Interviewer: A tryptophan on a helix, with a tyrosine right beside it, is the landmark of this site. The target is an FtsK gamma domain-containing protein from Paenibacillus.

Its sequence is: MNEITQEYIDDSIKKANGIYDEIVGKAKSNGVIYVEWVMRTFSVNWYGASYVIERMEDEGLCGSWQKEGYRKMF

The starting minibinder, 73 residues long, is: DEFEEVAVRKATKDGKEYEILLDELDGVINALVFDKERKEYRPVAVYNESSMSPEEIEEAFREVAEKEGLELV

Predicted complex (target, then binder):
Amino acid sequence: MNEITQEYIDDSIKKANGIYDEIVGKAKSNGVIYVEWVMRTFSVNWYGASYVIERMEDEGLCGSWQKEGYRKMF
Amino acid sequence: DEFEEVAVRKATKDGKEYEILLDELDGVINALVFDKERKEYRPVAVYNESSMSPEEIEEAFREVAEKEGLELV
Repeated sequence: MNEITQEYIDDSIKKANGIYDEIVGKAKSNGVIYVEWVMRTFSVNWYGASYVIERMEDEGLCGSWQKEGYRKMF
Repeated sequence: DEFEEVAVRKATKDGKEYEILLDELDGVINALVFDKERKEYRPVAVYNESSMSPEEIEEAFREVAEKEGLELV
């Protein structure tokens, strides 16, 4: 078991941010977004997926986390 | 570059159901805990390995469970 380094997190975020517009476009078509869907659909890890979802919320593109396990796309 | 599930193990804590996931991407295995009630993931650790033997998988499950206070099913 290895310590999760900041370099690993930063690299993960860079990969996901590099395809941000693609993620947004497909999420809008899907109507909802959640971490596992981003990870599996775009081959990014939890750090990348979590970051871009938070970025979308900050930009007003999706709502808050719902107890049903997703966020609504606007 | 395709995301690959290495192994999944059921776990519990205080009567709540969890899953420990070992997922490989880009030559690194990520250990995550999934809270089934909240439908939320949290990261726990990484393993700088692209694959694991059955013995390594079992050890990883024990390490994650101990760190997170989970009981393996």

What are the outcomes based on?

Designer: The structures are predicted, and every verdict on binding is computed from them, not measured. Each round makes one replacement in the template, meaning the best design so far, and is compared with it.

Interviewer: Take valine in place of the binder's Thr12. Which way does binding move?

Designer: Neither way, by prediction. This position on the first strand makes no lasting contact with the target as either residue, so threonine stays.

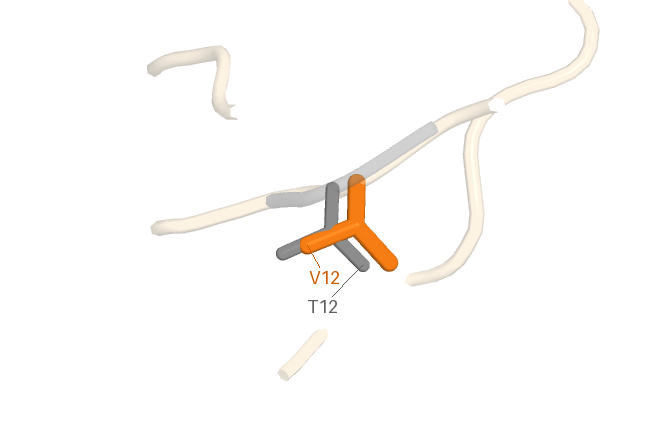
Valine in place of Thr12, with the old side chain gray and the new one orange; target residues, blue in close-ups, are too distant to appear here. Throughout, dashed lines are the polar contacts of just the one model drawn; the description keeps to bonds found in a majority of the models.

Interviewer: Is phenylalanine in place of Leu32 enhancing, neutral or detrimental?

Designer: Strongly detrimental to predicted affinity. Leu32, on the third strand, rests against the target's Trp46, and with phenylalanine the binder has no reliable placement. The rigid ring may be too bulky for a space that suits leucine.

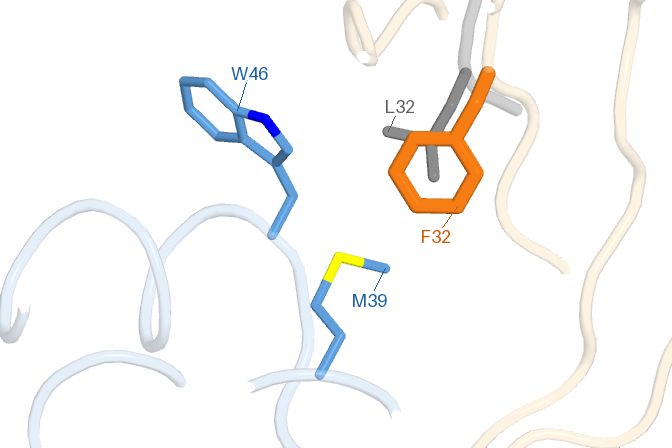
Phenylalanine in place of Leu32, with the target's Met39 and Trp46.

Interviewer: Would the design bind better or worse with aspartate in place of Phe3?

Designer: Neither; it is expected to be similar. Phe3, in a loop, lies against the target's Met39 and Arg40. Aspartate gives that up, and some contacts with the target's Met1 and Asn2 also go. However, the binder's Glu4 gains a salt bridge to Arg40, which may compensate. The template keeps phenylalanine.

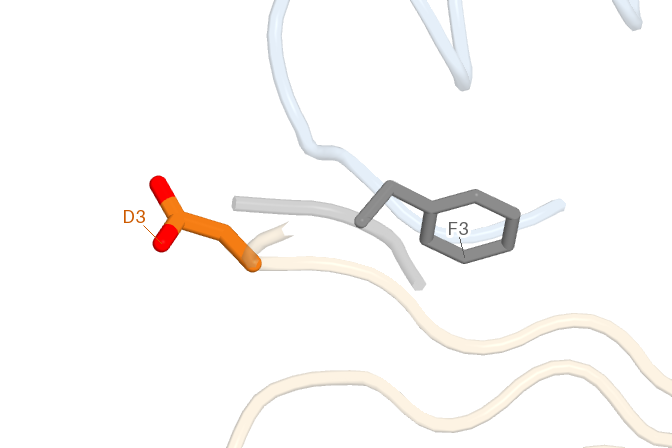
Aspartate in place of Phe3, with the old binder laid onto the new pose and no target residue near enough to draw.

Interviewer: In which direction does histidine in place of Ala45 take binding?

Designer: Sharply downward, in the prediction. Ala45, on the fourth strand, tucks its methyl group against the target's Met1. Histidine leaves no convincing complex, which suggests there is little room beside the target's N-terminal segment.

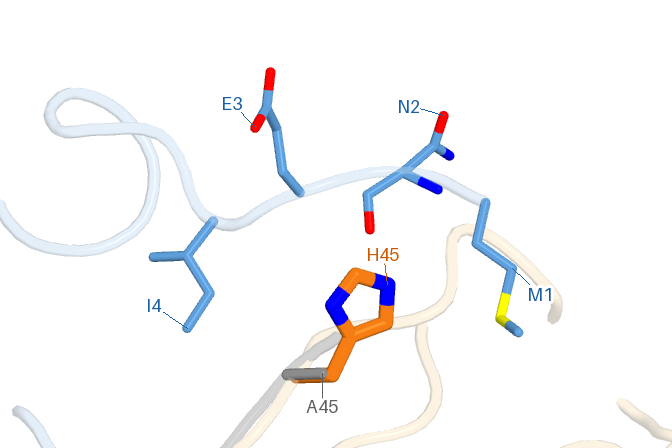
Histidine in place of Ala45, with the target's Met1, Asn2, Glu3 and Ile4.

Interviewer: How would you classify isoleucine in place of Asn30?

Designer: As highly detrimental to computed binding. Asn30, on the third strand, hydrogen-bonds to the target's Tyr8, and with isoleucine the binder's position becomes uncertain. Isoleucine has no polar side-chain group and branches close to the backbone, so either chemistry or shape could be responsible.

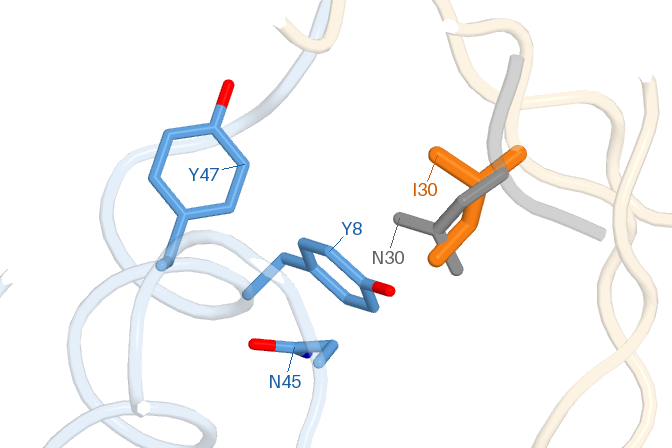
Isoleucine in place of Asn30, with the target's Tyr8, Asn45 and Tyr47.

Interviewer: Better or worse with isoleucine in place of Val64?

Designer: Predicted binding is about the same. From the binder's helix, both residues only graze the target's Met1. The binder's Asn48 picks up packing against the target's Asn2, to no evident benefit, and valine remains.

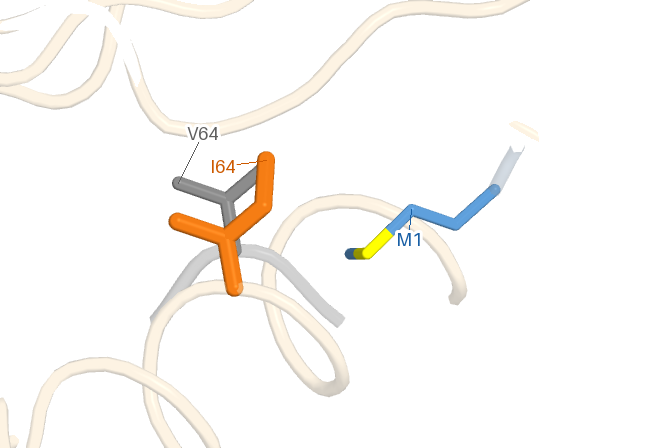
Isoleucine in place of Val64, with the target's Met1.

Interviewer: Where does binding go with glycine in place of Arg42?

Designer: Downward, as modelled. Either residue at this fourth-strand position merely brushes the target's Trp46. But the binder's neighbouring Tyr41 loses its hydrogen bond to the target's Glu36, even as the binder's Arg38 and Asn48 gain contacts with the target's Trp65 and Asn2. Glycine is flexible and a poor strand former, so it may loosen this stretch.

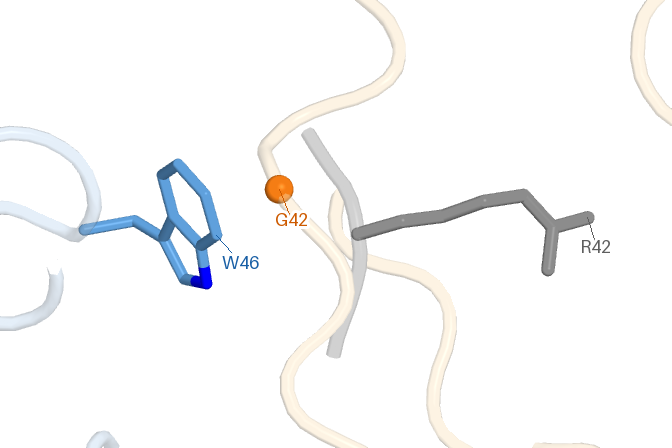
Glycine in place of Arg42, with the target's Trp46.

Interviewer: What kind of effect does isoleucine in place of Val46 have?

Designer: An enhancing one on predicted affinity, and this becomes the template. The binder's Val46, on the fourth strand, makes a backbone-to-backbone hydrogen bond with the target's Asn2 and sits against both Asn2 and Tyr8. Isoleucine keeps all of that. It shares valine's strand-friendly branching, and its extra carbon probably fills the space more fully.

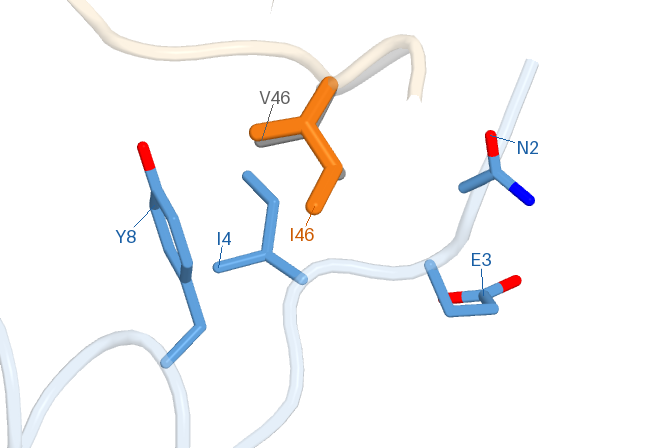
Isoleucine in place of Val46, with the target's Asn2, Glu3, Ile4 and Tyr8.

Interviewer: With alanine in place of Glu17, would the binder hold on more tightly or more loosely?

Designer: Neither, the prediction says. This second-strand position has no stable partner on the target before or after, so the charge seems dispensable. The replacement is not carried forward.

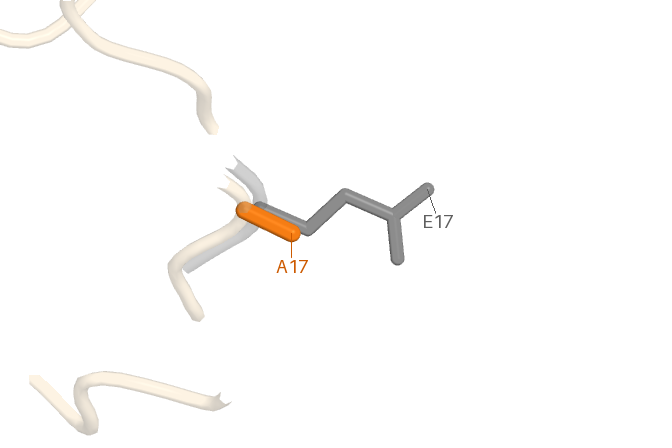
Alanine in place of Glu17, with no target residue close enough to show.

Interviewer: What is the direction for alanine in place of Pro43?

Designer: Steeply downward for modelled binding. Pro43, on the fourth strand, nestles against the target's Trp46 and Tyr47. With alanine the binder sits differently, and the new residue only just reaches the target's Ile4. Proline rings stack well on aromatic faces and also restrain the backbone, and alanine probably falls short on both.

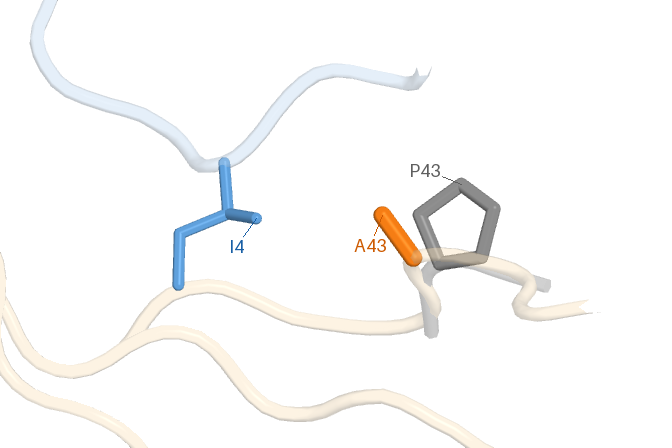
Alanine in place of Pro43, with the old binder laid onto the new pose and the target's Ile4 drawn.

Interviewer: Enhancing, neutral or detrimental: threonine in place of Asp1?

Designer: Neutral, as computed. In the template, this loop residue hardly meets the target's Ser43. Threonine makes a backbone hydrogen bond to it, and the binder's Asn48 gains a hydrogen bond to the target's Asn2. Bonds near chain ends may add little because water competes for them. Aspartate stays.

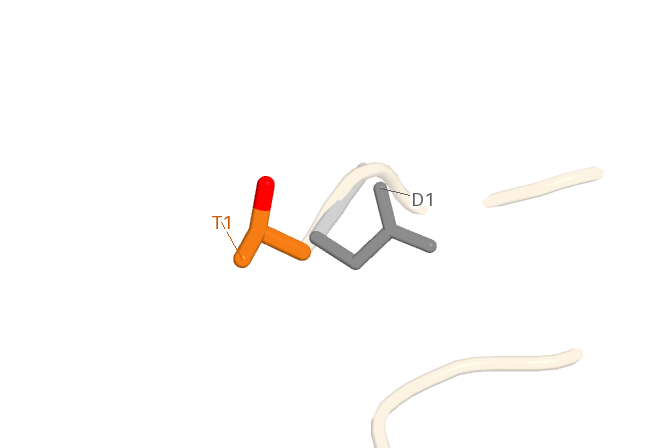
Threonine in place of Asp1, with no target residue drawn.

Interviewer: Does the design bind better or worse with leucine in place of Phe61?

Designer: Better, by prediction, so Leu61 joins Ile46 in the template. Neither residue at this helix position holds a contact with the target, and the only gain is the binder's Asn48 settling against the target's Asn2. That also appears in rounds with no improvement, so the contacts don't explain this result.

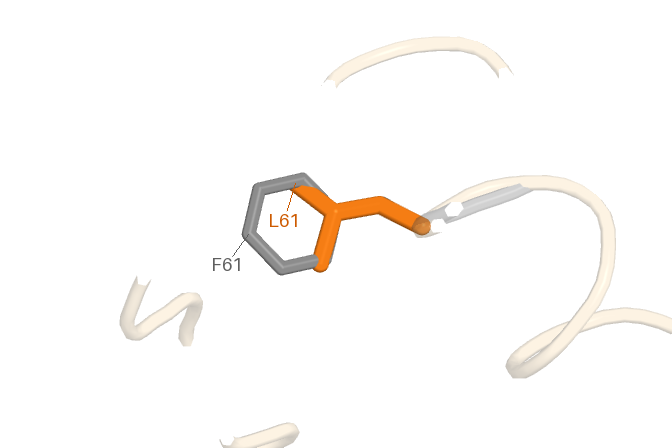
Leucine in place of Phe61, with no target residue within drawing range.

Interviewer: Does glycine in place of Ala45 move binding up or down?

Designer: No real shift is predicted. Alanine's packing on the target's Met1 dwindles to a light touch on Met1 and Ile4, while the binder's Val44 and Glu63 make new contacts with Met1, perhaps compensating. The binder's Asn30 also loses its hydrogen bond to the target's Tyr8, so that bond alone may not be essential. Alanine is retained.

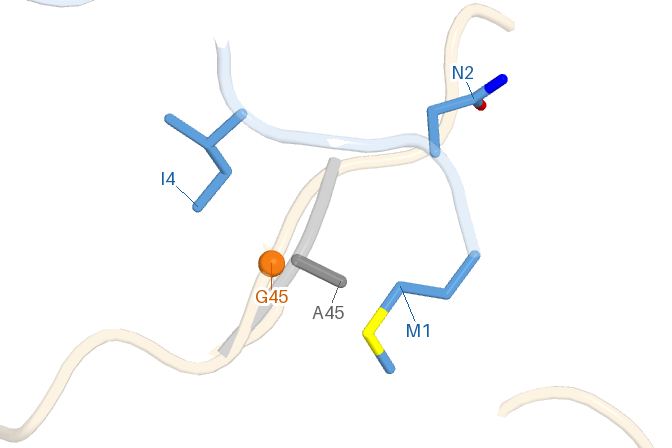
Glycine in place of Ala45, with the target's Met1, Asn2 and Ile4.

Interviewer: How do you class tryptophan in place of Pro43?

Designer: Severely detrimental to expected affinity. Proline's fit against the target's Trp46 and Tyr47 gives way to a complex with no dependable arrangement. Since both a smaller and a larger residue fare badly, proline's particular shape seems to matter.

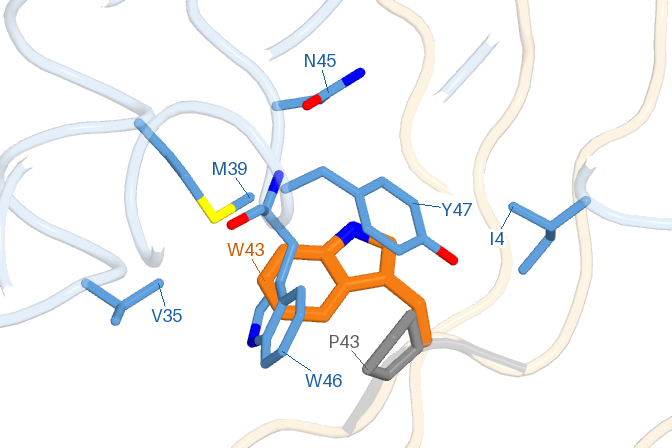
Tryptophan in place of Pro43, laid onto the earlier design's pose, with the target's Ile4, Val35, Met39, Asn45, Trp46 and Tyr47.

Interviewer: And phenylalanine in place of Leu25, better or worse?

Designer: Far worse, in the prediction. Leu25, on the second strand, lies along the target's loop of Ser43, Val44 and Asn45. Phenylalanine keeps only Ser43, and the binder's Asn48 loses its hold on the target's Asn2. The flat ring may fit the loop poorly and nudge the binder out of position.

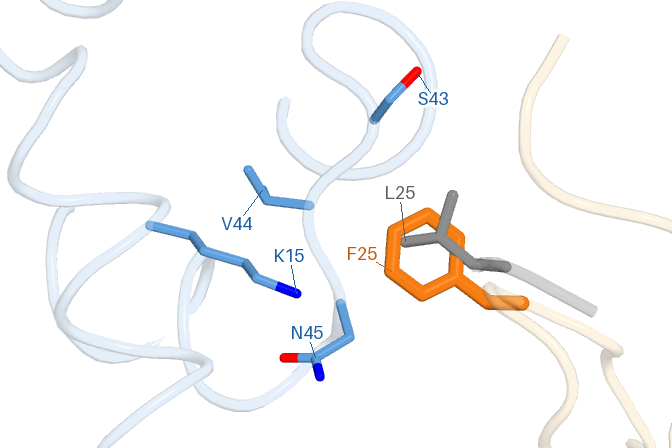
Phenylalanine in place of Leu25, with the target's Lys15, Ser43, Val44 and Asn45.

Interviewer: Which way does binding go with leucine in place of Phe3?

Designer: Upward: predicted binding improves, and the template takes Leu3. By this stage Phe3 touches the target's Met39, Arg40, Ser43, Val44 and Asn45. Leucine keeps Met39, Arg40 and Ser43, and makes a backbone hydrogen bond to Ser43 as the binder's Asp1 loses its own. The binder's Lys39 gains a hydrogen bond to the backbone of the target's Glu68, while some packing on the target's Met1 and Asn2 goes. Leucine may let the loop settle better while keeping the nonpolar contact that aspartate lacks.

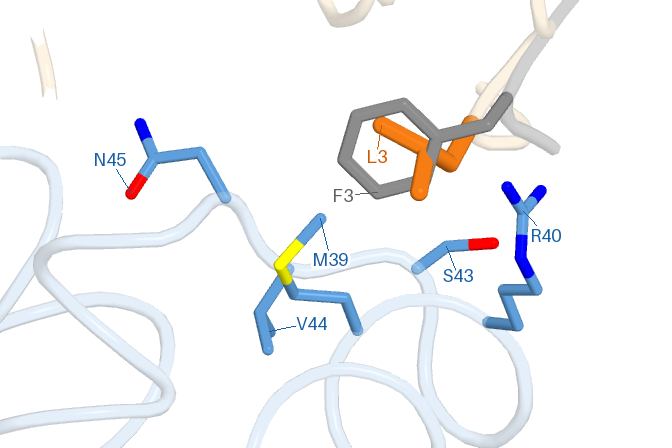
Leucine in place of Phe3, with the target's Met39, Arg40, Ser43, Val44 and Asn45.

Interviewer: On this template, what is the effect of phenylalanine in place of Leu32?

Designer: Again strongly detrimental to computed affinity. This time the ring does lie against the target's Trp46, as leucine does, but the binder's Leu3 and Glu40 lose their packing on the target's Ser43 and Trp65, respectively. Making room for the ring plausibly costs contacts elsewhere.

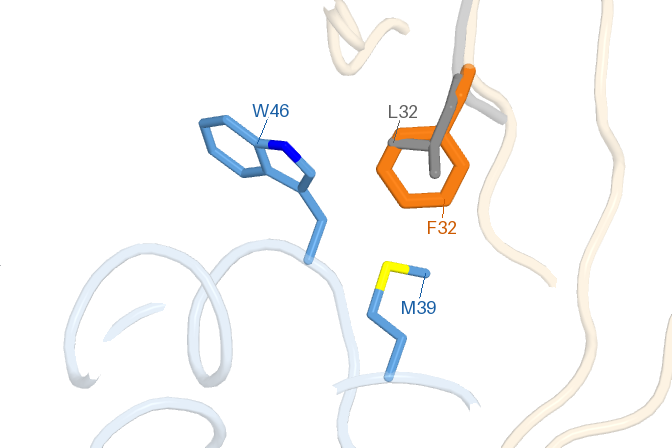
Phenylalanine in place of Leu32 in the updated template, with the target's Met39 and Trp46.

Interviewer: Which design comes out best overall?

Designer: The one with leucine in place of Phe3, isoleucine in place of Val46 and leucine in place of Phe61. It is predicted to bind far better than the starting design, with a confidently modelled interface.

Its sequence is: DELEEVAVRKATKDGKEYEILLDELDGVINALVFDKERKEYRPVAIYNESSMSPEEIEEALREVAEKEGLELV

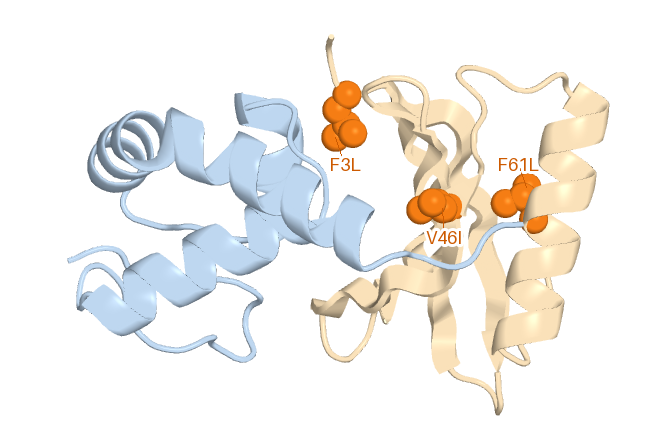
The whole final complex, with the target pale blue, the binder pale orange, and the binder's Leu3, Ile46 and Leu61 as orange spheres.

Interviewer: So what does this target want from a binder?

Designer: The predictions favor closely fitted, medium-sized nonpolar side chains. The binder's Pro43 and Leu32 meet the target's Trp46, with the proline also covering the target's Tyr47. The binder's Leu25 follows the target's loop from Ser43 to Asn45, and its Leu3 covers the target's Met39, Arg40 and Ser43. The binder's Ile46 pairs with the backbone of the target's Asn2 and leans on Tyr8, next to a small residue at binder position 45. Leucine is also favored at binder position 61, for reasons the contacts leave open.

Polar contacts accompany that packing: the binder's Asn30, Tyr41 and Asp26 pair with the target's Tyr8, Glu36 and Lys15, respectively, though only Asn30 is probed by a replacement.

In the binder, the predictions argue against phenylalanine at 25 or 32, histidine at 45, isoleucine at 30, glycine at 42, and exchanging Pro43 for alanine or tryptophan. They favor modest adjustments of fit over new aromatic bulk at the interface.